# Minibinder variants against a putative pterin-4-alpha-carbinolamine dehydratase

The target is a putative pterin-4-alpha-carbinolamine dehydratase from Rhodopseudomonas palustris.

Target sequence: MVERLTGRERQQALQSIAGWREVEGRDAIARSFVFTDFNEAFGFMTRVALVAEKADHHPEWRNVYKTVEVVLTTHDAGGVTRRDIDLAAAMNAIAGQFGVA

Starting binder: GEPLPPPTPKQERMLELVAADFAELLRAKGPAGRELARRIFAELIKQVEGEPHRREAELLQRWFRTPRFQELVAAQ

Predicted complex (target, then binder):
């Protein structure tokens, strides 16, 4: 069972995932990833989907052309947990292979 | 017909990276991982907005079903 991150631990975790922001009015984090073209956006989503299934933790997301909008939270914990931080970091790493900062 | 065009160098790199992730899923889930991946790929199409891009995604997913891709996965 994974608990919601709070306090110092939460702030340190958020500092580790560049580009993610807290969602206003909800205990969740979000990031938009903008790629050069649809092939990159879909390649990113394909890789993330496989990683997410392995981790048994899945994003709220959608794709519009070359943009992928992502929200991460852990519903059972009522907010952001280590699972969300780990998946965010994996998404950043995968996006970085397409040159997205 | 509609032959599957050869992948570009950029697409080839993407296929290799996807194959590595696919192999990790298979190691974690065993034989059930292939059915899980099939379901994931079908669900991904639903996340794509716009008919031209959905067709493009379906074309890219044809590569995941080729013997060549399955050999890439096995080599991981």

All structures and rankings here come from computed predictions, not from measurements of binding.

## K10E, H53A, R65G

In the starting binder, the first parent sequence, K10 forms salt bridges with target D37 and E40, H53 rests against target F38 and Y65, and R65 makes no lasting contact. With these mutations, the candidate ranks far lower.

A53 loses target Y65, and E10 sits near the like-charged target E40. Lost aromatic packing and a flexible glycine in helix 3 may contribute, but their effects cannot be separated.

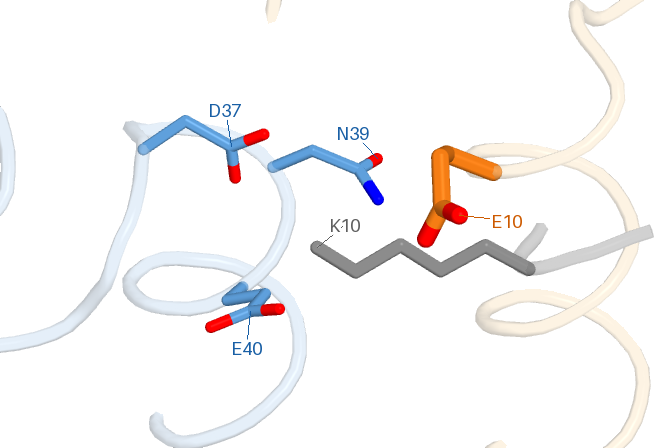
K10E, with the old side chain gray, the new one orange, and target D37, N39 and E40 blue. Here and below, any dashes link polar atoms that lie close in one sampled model; the text follows the consensus of the predictions, so the two can differ.

## V18L, L36K, L44N, E49F

Binder V18, L36 and E49 touch target T46, E53 and V64, respectively, while L44 nestles among target F42, M45, T46, A49 and W61. This candidate is predicted to bind much more weakly.

N44 hydrogen-bonds to target T46 and the M45 backbone but loses A49 and W61. A polar amide probably suits this hydrophobic patch poorly, outweighing K36's new salt bridge with target E53.

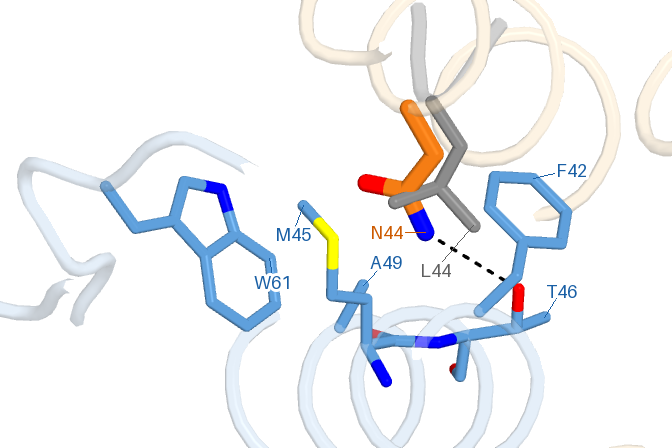
L44N among target F42, M45, T46, A49 and W61.

## L17W, H53N

Binder L17 leans on target R47, and H53 on target F38 and Y65. The candidate ranks about level with the parent sequence, which stays.

W17 adds target F98 and N53 keeps both aromatic partners, but binder E49 loses its hold on target N63 and V64. Gains and losses may cancel.

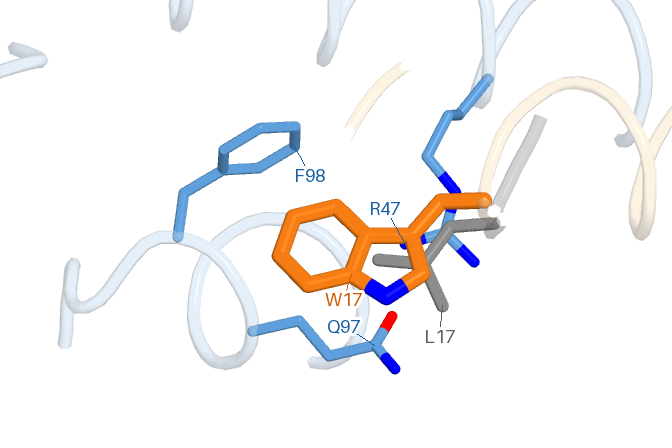
L17W beside target R47, Q97 and F98.

## R27K, Q47R, H53A, Q61G

Binder Q47 lies against target M45 and W61 and shares a backbone hydrogen bond with target N63. H53 touches target F38 and Y65, Q61 touches target F42, and R27 has no regular partner. The candidate is inferior by the score.

R47 bonds to the target W61 backbone instead, and neither it nor binder E49 pairs with target N63. That shift, with packing lost at A53 and G61, plausibly accounts for the drop.

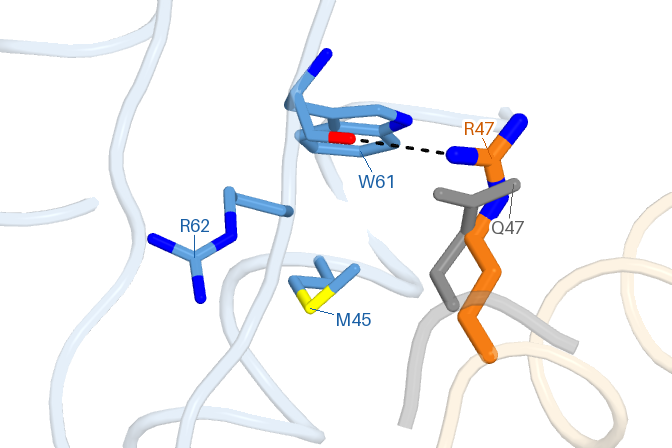
Q47R with target M45, W61 and R62.

## K10R, R13S, M14H, F41V

Binder K10 pairs with target D37 and E40, M14 covers target G43, F41 spans target T46 and L50, and R13 has no stable contact. The result is expected to be a much weaker binder.

R10 preserves the salt bridges and H14 meets target N39, E40 and F98, but V41 only grazes target T46, and the backbone bonds to target N63 disappear. Removing the large ring at 41 may undermine how helix 2 sits.

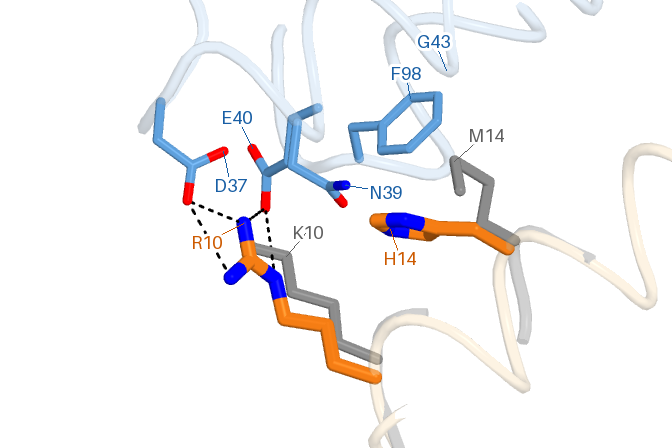
K10R and M14H near target D37, N39, E40, G43 and F98.

## A42Q, H53E, E56A, F64Y

On binder helix 3, H53 contacts target F38 and Y65, E56 target F38 and N39, and F64 target T46. Binder A42 has no consistent partner. This combination ranks lower.

None of the new side chains holds a target contact, and salt bridges to target D37 and K54 also vanish. The scattered losses suggest a shifted pose, with no single mutation clearly responsible.

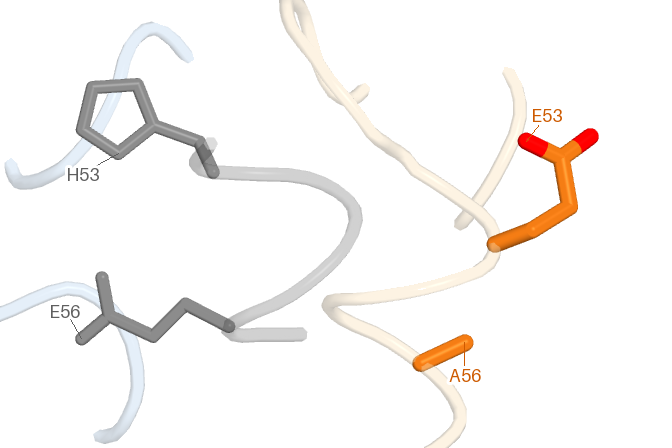
H53E and E56A, with the old binder overlaid on the new pose.

## K10E, H53E, E56A, Q70L

The mutations at binder H53 and E56, both neighbors of target F38, now accompany a charge reversal at K10, opposite target D37 and E40, and a change at the noncontacting Q70. Predicted binding is essentially unchanged, and the parent sequence stays.

Here binder E53 reaches target F38 and Y65, and A56 keeps target F38. E10 has no lasting contact, which suggests the lysine's salt bridges are dispensable.

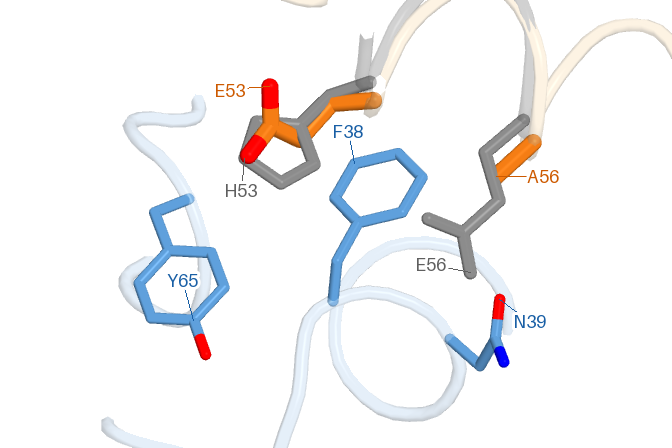
H53E and E56A with target F38, N39 and Y65.

## L17W, V18Y, F41S, H53A

Binder L17, V18 and F41 together cover target T46, R47 and L50, while H53 meets target F38 and Y65. By the score, the candidate is far inferior.

No reliable pose emerges, so new contacts cannot be read. A bulky tyrosine at 18 could crowd the interface, and serine at 41 could leave a polar cavity.

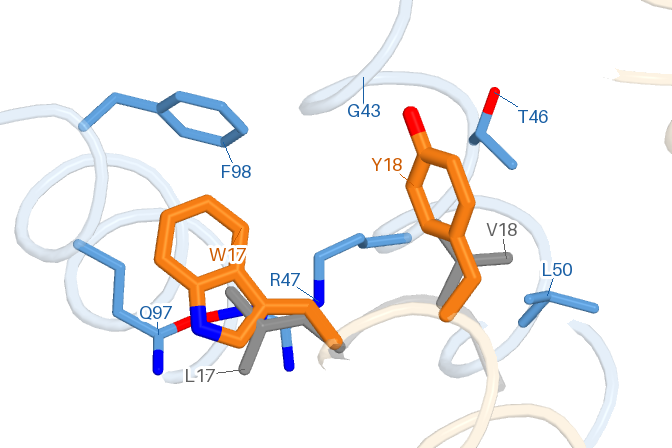
V18Y and L17W with target G43, T46, R47, L50, Q97 and F98.

## M14F, L17F, V48I, H53A

Binder M14 and L17 sit over target G43 and R47, V48 touches target F38 and F42, and H53 target F38 and Y65. The model predicts much weaker binding.

The new phenylalanines spread along the target helix around G43, and I48 keeps the valine's partners. However, binder V18 loses target T46, and A53 loses target Y65. The rings may displace helix 1, so added contacts need not mean a better fit.

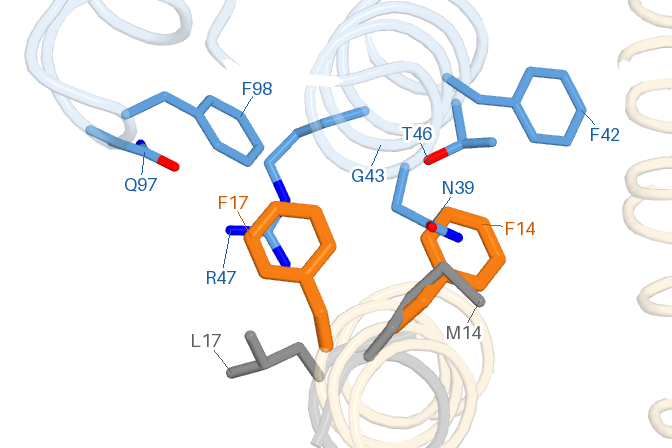
L17F and M14F near target F42, G43, T46, R47 and F98, with the old binder overlaid on the new pose.

## M14I, A28V, H53E, E56L

Binder M14 touches target G43 and A28 target K54. H53 and E56 flank target F38, also reaching target Y65 and N39, respectively. The candidate ranks higher and becomes the parent sequence.

I14 now lies against target N39 and F98, V28 keeps target K54, and binder E53 retains both aromatic partners. L56 gives up a hydrogen bond but offers target F38 a nonpolar surface. Better hydrophobic packing is a plausible reason, though the credit belongs to the whole set.

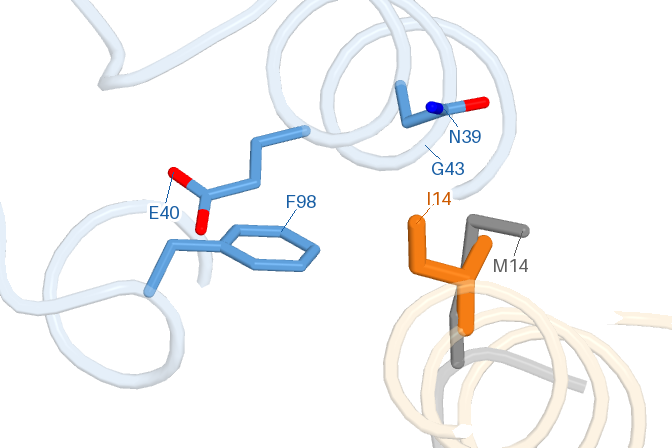
M14I with target N39, E40, G43 and F98.

## Q11S, D21Y, L44K

In the new parent sequence, Q11 hydrogen-bonds to target N39, D21 forms a salt bridge with target R47, and L44 fills the patch around target F42 and W61. The candidate falls far lower in the ranking.

Its pose is too uncertain to assign contacts. Burying a lysine at 44 is probably costly, consistent with the asparagine variant, and removing the charge at 21 may add to the cost.

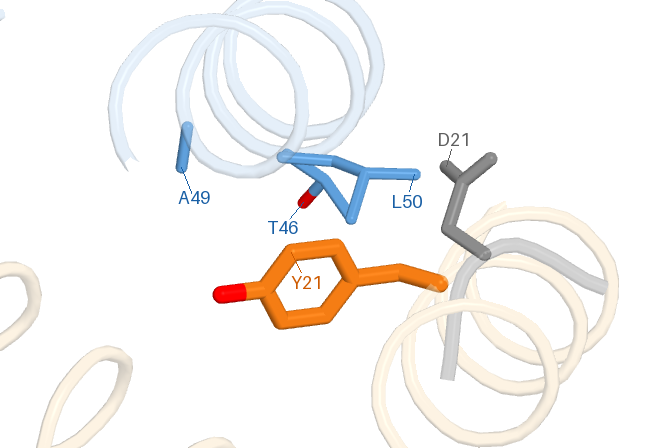
D21Y near target T46, A49 and L50, with the old binder overlaid on the new pose.

## F22Y, F64Y

Each mutation adds a hydroxyl to a binder ring: F22 just brushes target L50, and F64 rests on target T46. The pair is predicted to bind more tightly, and both mutations are carried forward.

Y22 settles against target L50, while Y64 keeps target T46, unlike in the earlier F64Y candidate. Firmer packing at 22 may help, although neither mutation is tested alone.

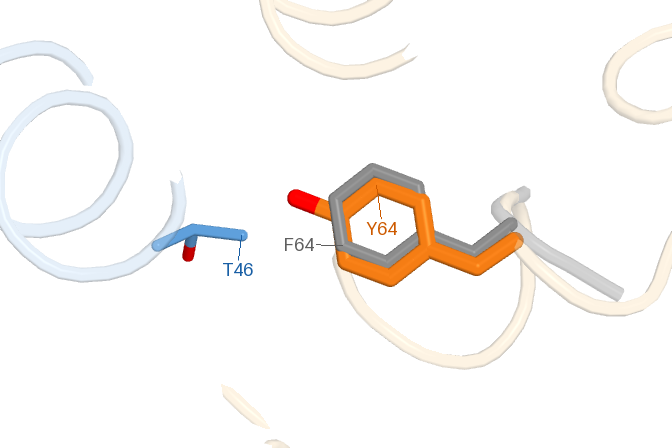
F64Y beside target T46.

## K10E, E16R, I45P

Binder K10 still pairs with target D37 and E40, E16 has no persistent contact, and I45 skims target F42. The candidate is slightly superior by the score and becomes the parent sequence.

P45 sits more fully against target F42, binder R13 bonds to the target Q97 backbone, and binder I40 reaches target L50. These gains may offset placing E10 near the target's acids. Proline usually disturbs helices, so the small advantage should not be generalized.

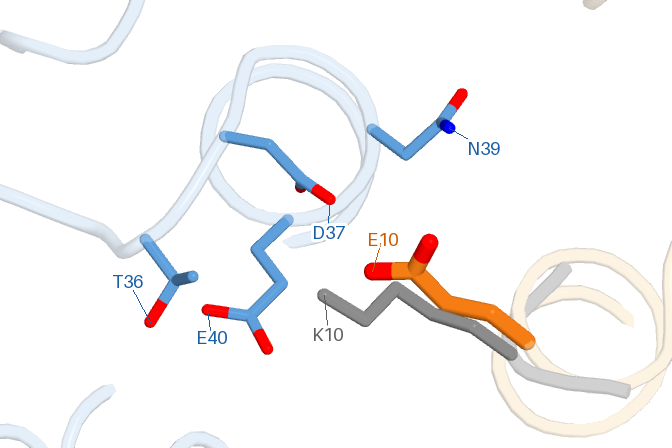
K10E with target T36, D37, N39 and E40.

## V28E, L36K, Q47R

Binder V28 contacts target K54, L36 target E53, and Q47 target W61 and the N63 backbone. The candidate ranks about the same, and its mutations are not kept.

K36 gains a salt bridge with target E53. R47 adds target M45 and this time preserves the backbone bond, while binder E24 loses packing against target K54. The contacts do not explain why the additions bring no benefit.

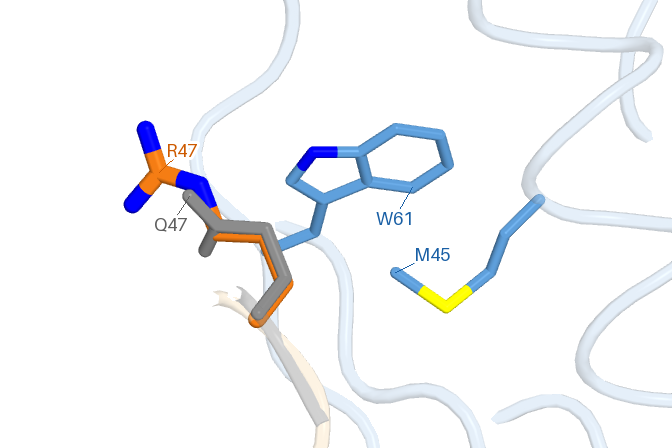
Q47R with target M45 and W61.

## K10E, M14I, E16R, F22Y, A28V, I45P, H53E, E56L and F64Y together

The best design overall carries these mutations. It ranks far higher than the start, and its interface is confidently predicted.

Final binder: GEPLPPPTPEQERILRLVAADYAELLRVKGPAGRELARRIFAELPKQVEGEPERRLAELLQRWYRTPRFQELVAAQ

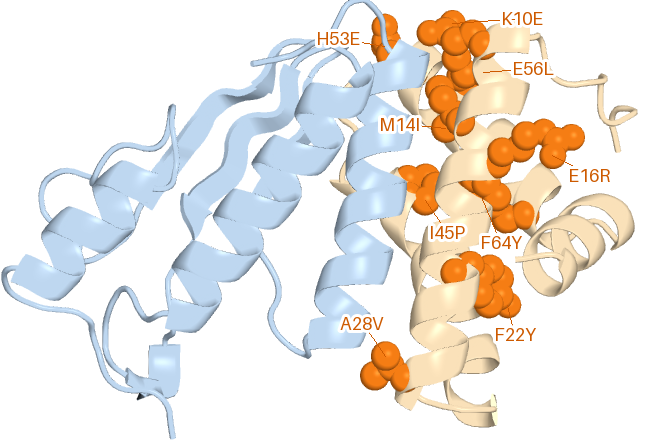
The final complex, with the target pale blue, the binder pale orange and side chains that differ from the start as orange spheres.

## What the predictions favor for this target

The predictions favor a hydrophobic center, with binder L44 in the patch around target F42 and W61, and a large ring at binder 41 over target T46 and L50. Around it, the best design places branched nonpolar residues at 14, 28 and 56, and tyrosines at 22 and 64. Its acids D21 and E24 pair with target R47 and K54, and its backbone at 47 and 49 bonds to target N63. Binder position 53 appears to need enough length to reach target F38 and Y65, which histidine, asparagine and glutamate can all supply.

Extra salt bridges at binder 10 or 36 show no clear predicted benefit. The changes to avoid are polar or charged residues at 44, small residues at 41 and alanine at 53, and possibly larger residues at 18 or rings at 14. Each appears only in lower-ranking candidates, though always alongside other mutations.